User: The target is 5-formyltetrahydrofolate cyclo-ligase from Clostridium.

Target sequence: MDKNYIRKEILKTRDDIEVVLKKEYDSIIFKRLINSDTYKNANKIFTYISFGSEVDTKEFIKYALSDNKEIYVPKTDKGKREMVAMKINSLDNMGVDKWGILEPKTVKEDKIGEEFDLIIMPGVAFDKFGNRIGYGGGYYDKYISRKNIKCPKIALAYDLQIIDKIQCEEHDIKADGIISNKEFIKM

Starting minibinder sequence: MKRKPSKKELKEMLEELKELAEKIDIEDPAKRNEEAFKIIDKYTDDAEFLQKYPKEMGYFFNR

Here is the predicted structure of the unmutated complex.
Amino acid sequence: MDKNYIRKEILKTRDDIEVVLKKEYDSIIFKRLINSDTYKNANKIFTYISFGSEVDTKEFIKYALSDNKEIYVPKTDKGKREMVAMKINSLDNMGVDKWGILEPKTVKEDKIGEEFDLIIMPGVAFDKFGNRIGYGGGYYDKYISRKNIKCPKIALAYDLQIIDKIQCEEHDIKADGIISNKEFIKM
Amino acid sequence: MKRKPSKKELKEMLEELKELAEKIDIEDPAKRNEEAFKIIDKYTDDAEFLQKYPKEMGYFFNR
């Protein structure tokens, strides 16, 4: 099974979700996440900042900050496959990476986090075993592997992104759970 | 001052990116993304401008 083909087809389907329905799905996923024990028990949370048709994380980030959580977001070194997790206090005054995705403007050493209670993972496709197809850059796989991350890794996905079986490599990073518009799948 | 494409240049840029995304023979995501950057660089150096076209960027960005 060709990962590039699956990636292309799922992205097209996700991009085609009608705007009102996408907002409804995002609201369902958001509520499921903040009401989960996984979220409630977490203090330090590393999350992607949503872009395009991704499950919205911006409302989650705003809520979690107001709920006194420490929120860390990716900062990438442009053109290199390295990232750091940087603490933020708001989504205001952010910069962008090469693709226009929000990120902190500069690396500040005192804002780098290395241990988390929860990671919110991006991805294009998932299965019920926790396998995932990412965007192809390998940033999260490399980061999680290199840092020996042991906290829960929860994917946010629309139900249409959850497929029957993904052919995986032995060292691919798995999700520990998937929160969708239909359910919270725990592995 | 950051460079932005004209309406014509924007249409050309988006069409080139669509054609690249539809190519089957590029199996290396990193190489495909480098080709996408070459296309974008012909028309603009303004990454904030790209926020307006998330569907087109979503096939290429690195996560």

Reply: All structures and effects of sequence changes discussed here come from computational prediction, not measurement.

User: What does Phe60Asn do to the binder?

Reply: Predicted binding is reduced, so the starting design remains the current lead. An aromatic loop residue becomes small and polar, but neither sequence is placed reliably on the target, so contacts cannot explain the difference.

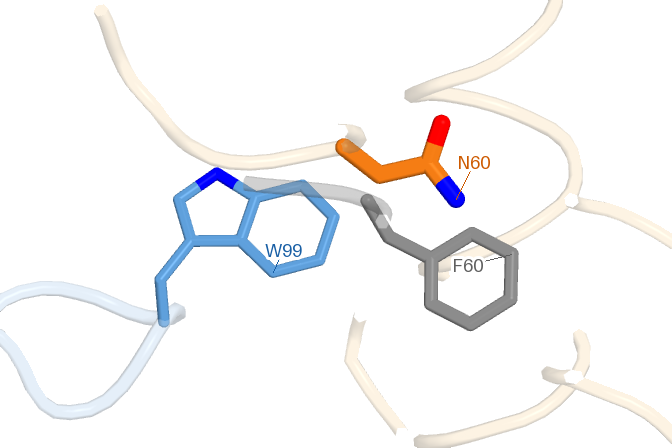
Phe60Asn near the target's Trp99, with the old side chain gray, the new one orange and target residues blue. Dashes in these pictures mark polar contacts in a single prediction; the description keeps to bonds found in a majority of the models.

User: What about Asn62Ala with Arg63Met?

Reply: This mutant is less likely to bind, by the model, and is dropped. The binder's tail loses an amide and a positive charge, but its placement stays uncertain and neither substitution can be singled out.

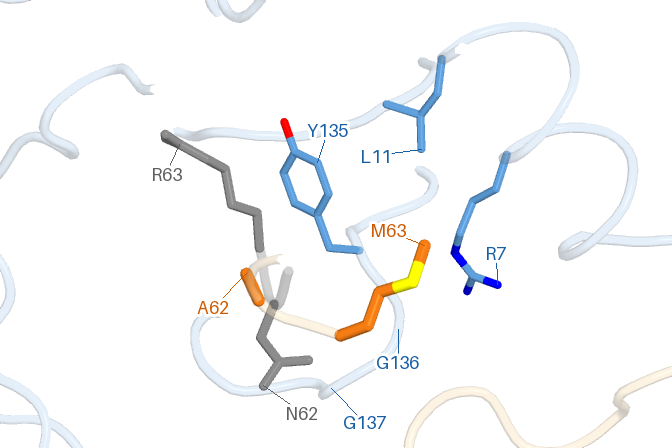
Asn62Ala and Arg63Met near the target's Arg7, Leu11 and Tyr135, with the old binder laid onto the new pose.

User: And Phe49Leu together with Phe61Ile?

Reply: Predicted affinity increases, and the pair becomes the current lead. A credible binding arrangement now emerges, with the binder's Ile61, in the tail loop, nestled against the target's Phe51, Trp99, Ile101 and Tyr135. A branched hydrocarbon plausibly suits that hydrophobic patch. The binder's Leu49, in the third helix, makes no consistent target contact, though this mutant cannot apportion the credit.

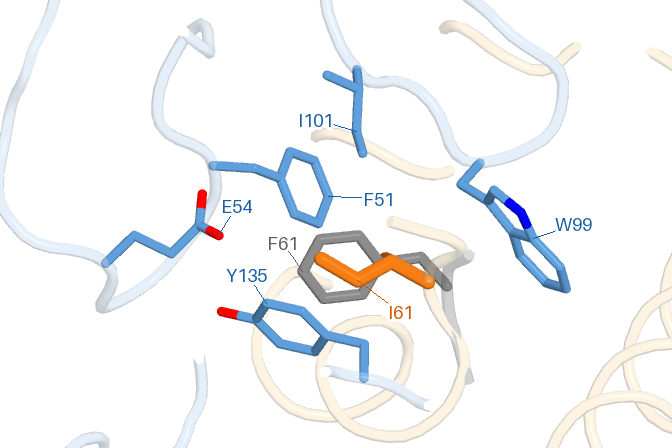
Phe61Ile among the target's Phe51, Glu54, Trp99, Ile101 and Tyr135.

User: How does Asn33Phe fare in the binder's second helix?

Reply: It is predicted to improve binding and joins the current lead. Asparagine touches only the target's Trp99, whereas phenylalanine also reaches Gly136 and Gly137. Glycines leave their backbone exposed, which probably gives the flat ring a surface to lie on. Elsewhere, the binder's Glu22 and Arg32 gain hydrogen bonds to the target's Lys8 and Asn4, while its Phe60 and Ile61 ease away from the target's Trp99.

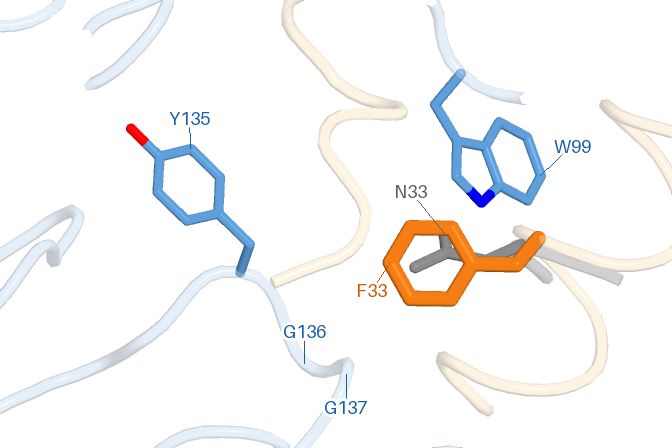
Asn33Phe beside the target's Trp99, Tyr135, Gly136 and Gly137.

User: What happens with Glu27Asp and Gln51Lys?

Reply: Predicted affinity decreases sharply, and the current lead stays. In that design, the binder's loop residue Glu27 has a backbone hydrogen bond with the target's Asn4 and lies near the like-charged Asp2. The binder's Gln51, in the third helix, rests against the target's Val96 and Gly100. The mutant has no dependable placement. A charge beside that uncharged strand surface may be costly, but either substitution could be responsible.

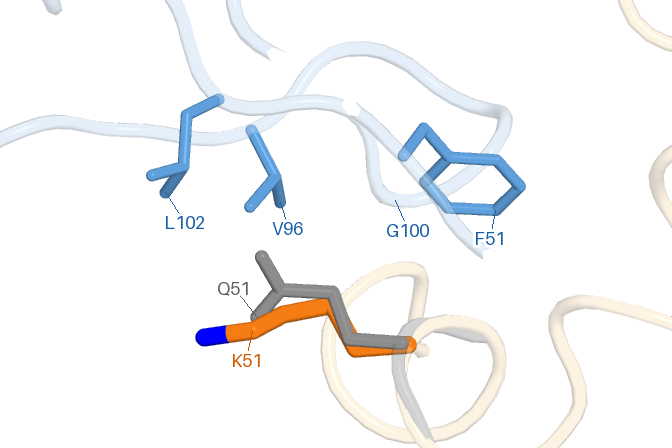
Gln51Lys near the target's Phe51, Val96, Gly100 and Leu102.

User: What is the effect of Pro54Asn?

Reply: The mutant is expected to be a much weaker binder and is set aside. The binder's Pro54 sits against the target's Gly52, and with asparagine the model cannot settle on a complex. Proline restricts the backbone, so it may hold the loop after the third helix in a useful shape.

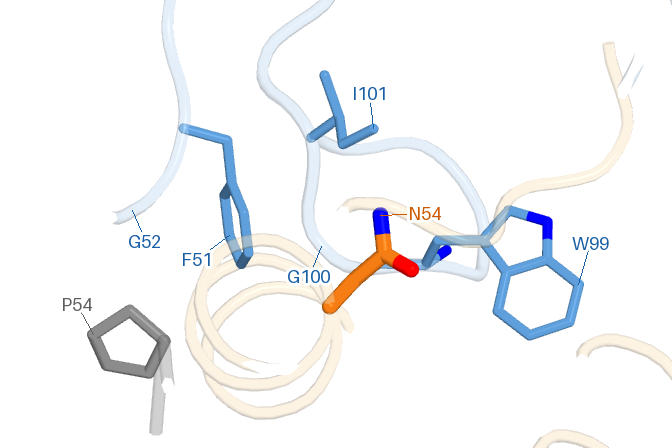
Pro54Asn near the target's Phe51, Gly52 and Trp99, with the mutant laid onto the earlier design's pose.

User: Suppose the binder's position 49 reverts, with Leu49Phe?

Reply: Predicted binding is reduced, so leucine stays. Neither side chain consistently touches the target, and the binder's Ile61 actually gains contact with the target's Trp99 and Ile101. Contacts therefore don't explain the loss, and leucine may simply fit better within the binder.

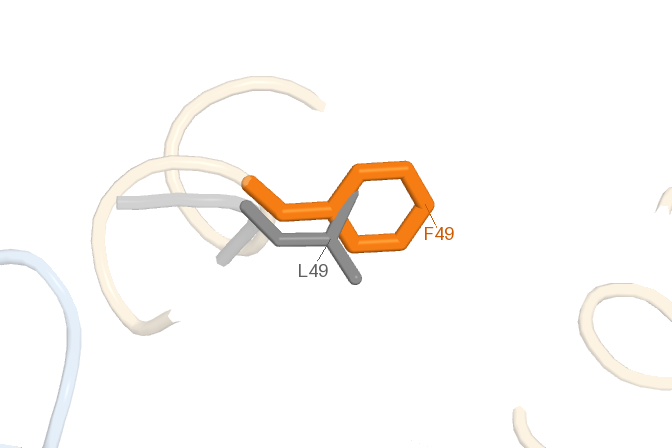
Leu49Phe, with no target residue close enough to be drawn.

User: How about Ile26His, Gln51Met and Lys55Arg together?

Reply: They are predicted to impair binding severely and are not kept. At the end of the binder's first helix, His26 grazes the target's Asp2 as well as the Asn4 that isoleucine brushes. The binder's Met51 adds the target's Leu102 to Val96 and Gly100. Its loop residue Arg55 keeps lysine's contact with the target's Asp15, adding a hydrogen bond to that backbone and a salt bridge to Asp16.

However, the binder's Glu27, Phe37 and Arg63 lose contacts with the target's Asn4, Trp99 and Ile101, respectively. Those losses may outweigh the local gains, though no single substitution can be blamed.

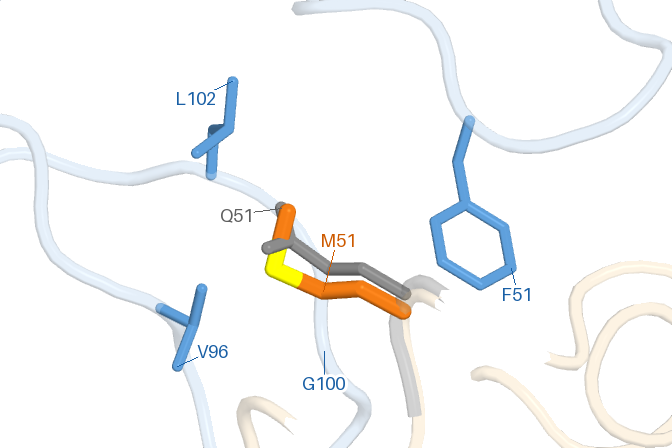
Gln51Met near the target's Phe51, Val96, Gly100 and Leu102.

User: What do Ala21Ser and Phe33Leu do?

Reply: Predicted affinity falls steeply, leaving the current lead in place. In the binder's first helix, Ala21 has a backbone hydrogen bond with the target's Lys8, which serine only skims. The binder's Leu33 retains the target's Trp99 but loses Gly136 and Gly137, and its Arg32 loses a hydrogen bond to the target's Tyr135 backbone. Removing the ring is a plausible cause, although the serine may contribute.

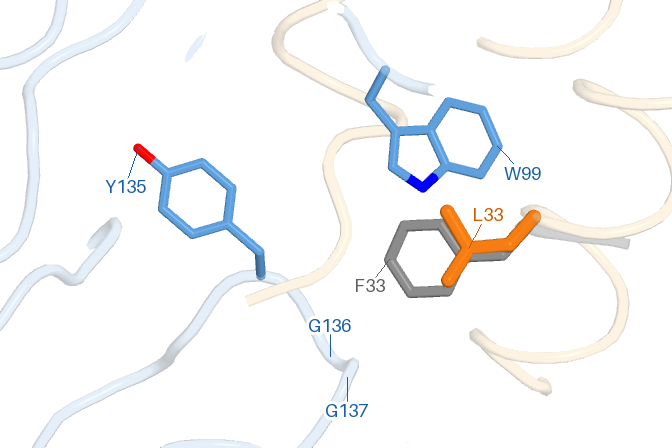
Phe33Leu beside the target's Trp99, Tyr135, Gly136 and Gly137.

User: And Phe60Ala?

Reply: By the model, this mutant is far less likely to bind, so phenylalanine stays. The binder's Phe60 only brushes the target's Trp99, yet alanine leaves the complex without a reliable arrangement. Since asparagine also fares worse here, the ring may support the binder's own tail.

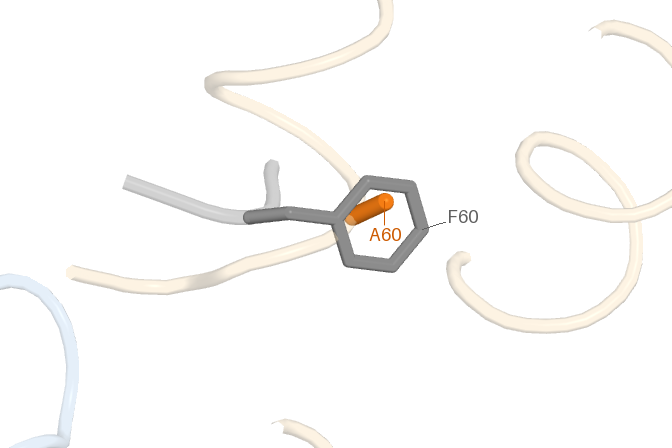
Phe60Ala, with no target residue near enough to appear.

User: What comes of Ile26Gln, Ala47Ile and Ile61Glu?

Reply: Predicted binding is greatly reduced, and the mutant is discarded. In the current lead, the binder's Ile26 grazes the target's Asn4, its third-helix Ala47 meets the target's Lys98, and its Ile61 lies against the target's Phe51 and Tyr135. The mutant cannot be positioned with confidence. Burying a charge among aromatic rings could be costly, as could crowding alanine's site, but the effects are not separable.

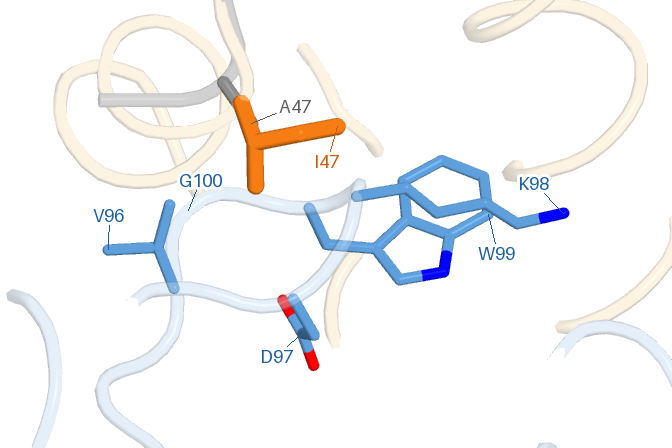
Ala47Ile near the target's Val96, Lys98 and Trp99, with the mutant laid onto the earlier design's pose.

User: What about Tyr59Ile in the binder's tail loop?

Reply: Predicted affinity decreases, so tyrosine is retained. It spans the target's Lys8 and Leu11, while isoleucine reaches only Lys8. The binder's Glu22 and Glu27 also lose backbone hydrogen bonds with the target's Lys8 and Asn4, suggesting that the longer ring helps seat the binder along this target helix.

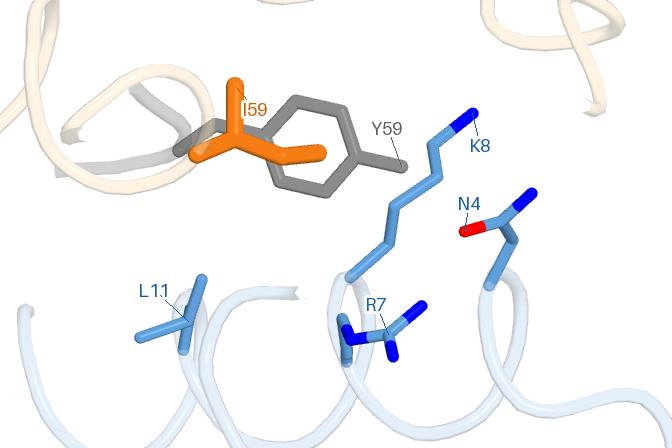
Tyr59Ile beside the target's Asn4, Arg7, Lys8 and Leu11.

User: How does Lys55His compare?

Reply: It is expected to make a weaker binder, and lysine stays. Both side chains touch the target's Asp15, but histidine is mostly neutral and probably complements that acid less well. The binder's Glu22, Phe37 and Gln51 also lose contact with the target's Lys8, Trp99 and Val96, respectively.

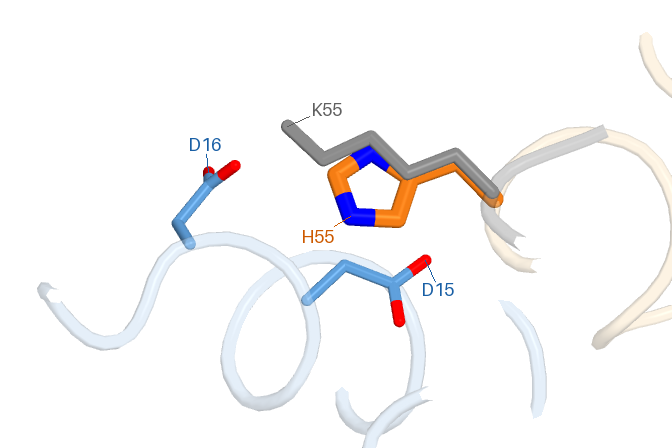
Lys55His next to the target's Asp15 and Asp16.

User: What does Gln51Ala do?

Reply: The substitution is predicted to impair binding and is not adopted. Alanine still meets the target's Gly100 but falls short of Val96. The binder's Arg63 also loses contact with the target's Ile101 and its backbone hydrogen bond with Tyr139. Glutamine's length may help keep this side of the binder seated.

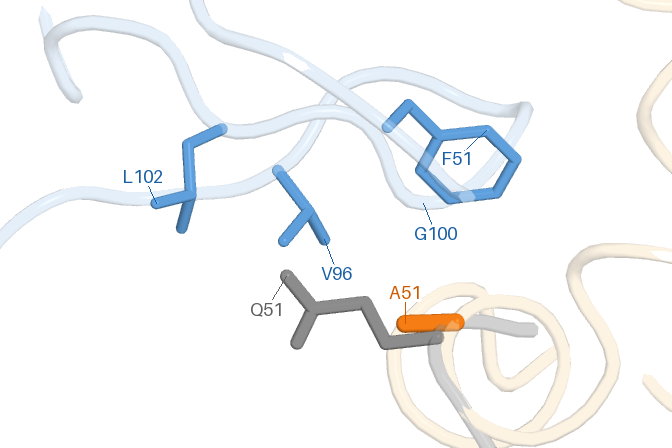
Gln51Ala near the target's Phe51, Val96, Gly100 and Leu102.

User: And Gly58Ser, in the binder's tail loop?

Reply: Predicted binding is improved, making this the current lead. Glycine merely skims the target's Leu11 and Tyr135, whereas serine forms a hydrogen bond with the target's Asp15. A small hydroxyl group suits an acidic partner, and that gain apparently outweighs the binder's Gln51 slipping off the target's Val96.

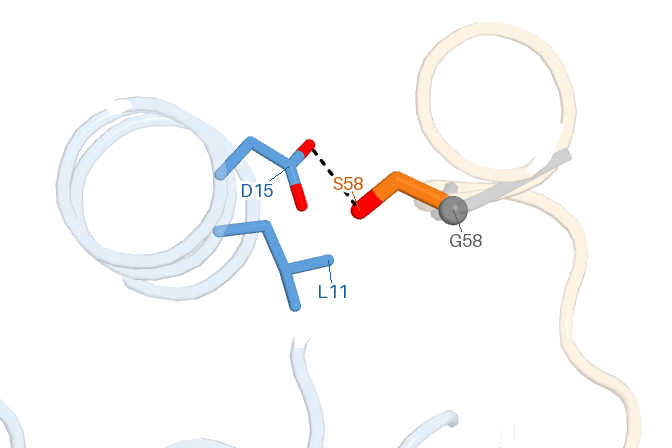
Gly58Ser beside the target's Leu11 and Asp15.

User: What happens with Phe33Val?

Reply: The mutant is much less likely to bind, by the model, so phenylalanine remains. Like leucine, valine keeps the target's Trp99 but misses Gly136 and Gly137. The binder's Ala36 and Ile40 also leave the target's Trp99, and its Arg63 trades a backbone hydrogen bond with the target's Tyr139 for one with Gly137. As a lone substitution, this suggests that hydrophobicity is not enough without the ring's reach.

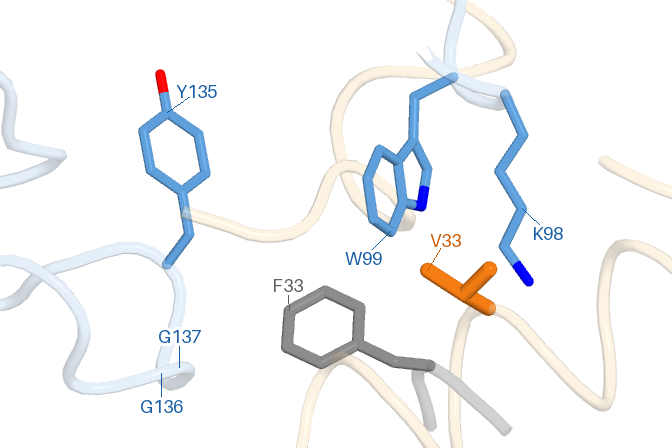
Phe33Val near the target's Lys98, Trp99, Tyr135, Gly136 and Gly137.

User: How do Ile24Met, Asp25Glu and Glu27Leu fare?

Reply: Predicted affinity increases, and all three enter the current lead. In the binder's first helix, Met24 lies against the target's Arg7 and Lys8, where isoleucine only grazes Lys8. The binder's Glu25 reaches the target's Tyr5 and Lys8, while aspartate has no consistent partner. Its Leu27 preserves the backbone hydrogen bond with the target's Asn4. Longer side chains probably cover this target helix better, despite the binder's Ala21 and Ile26 losing backbone hydrogen bonds, but the credit belongs to the group.

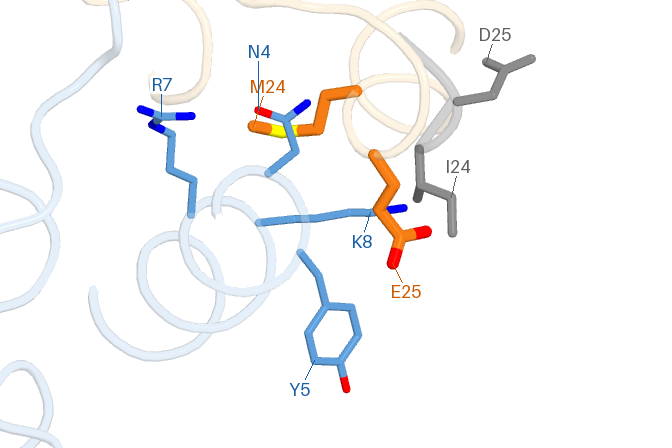
Ile24Met and Asp25Glu beside the target's Asn4, Tyr5, Arg7 and Lys8, with the old binder laid onto the new pose.

User: Which design is best overall?

Reply: The current lead, carrying Ile24Met, Asp25Glu, Glu27Leu, Asn33Phe, Phe49Leu, Gly58Ser and Phe61Ile. It is expected to be a far stronger binder than the start, and its interface is modelled with confidence.

Final sequence: MKRKPSKKELKEMLEELKELAEKMEILDPAKRFEEAFKIIDKYTDDAELLQKYPKEMSYFINR

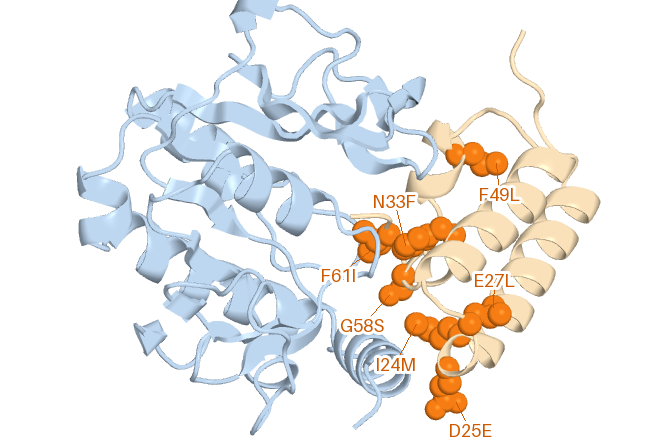
The final complex, with the target pale blue, the binder pale orange and side chains that differ from the start as orange spheres.

User: What does this target want from a binder?

Reply: The predictions favor hydrophobic cover around the target's Trp99, supplied by the binder's Phe33, Ala36, Phe37, Ile40, Leu50 and Phe60, with an aromatic ring at position 33 that also reaches the target's Gly136. Against the target's Phe51 and Tyr135, the favored design places a nonpolar Ile61. Its Arg63, never varied alone, forms a salt bridge with the target's Glu54 and hydrogen bonds to the Ile49 and Tyr139 backbones.

Along the target's helix from Asn4 to Asp15, the predictions favor long side chains at binder positions 24 and 25, tyrosine at 59, a small hydrogen-bond donor at 58 and lysine at 55. They also favor the binder's Gln51 beside the target's Gly100, along with its Leu49 and Pro54, which may work by shaping the binder.

The changes to avoid, by these predictions, are shrinking the binder's rings at 33, 59 or 60, trimming Gln51, replacing Pro54 and, less certainly, putting charges at 51 or 61. Extra local contacts do not ensure better predicted binding when others are lost elsewhere.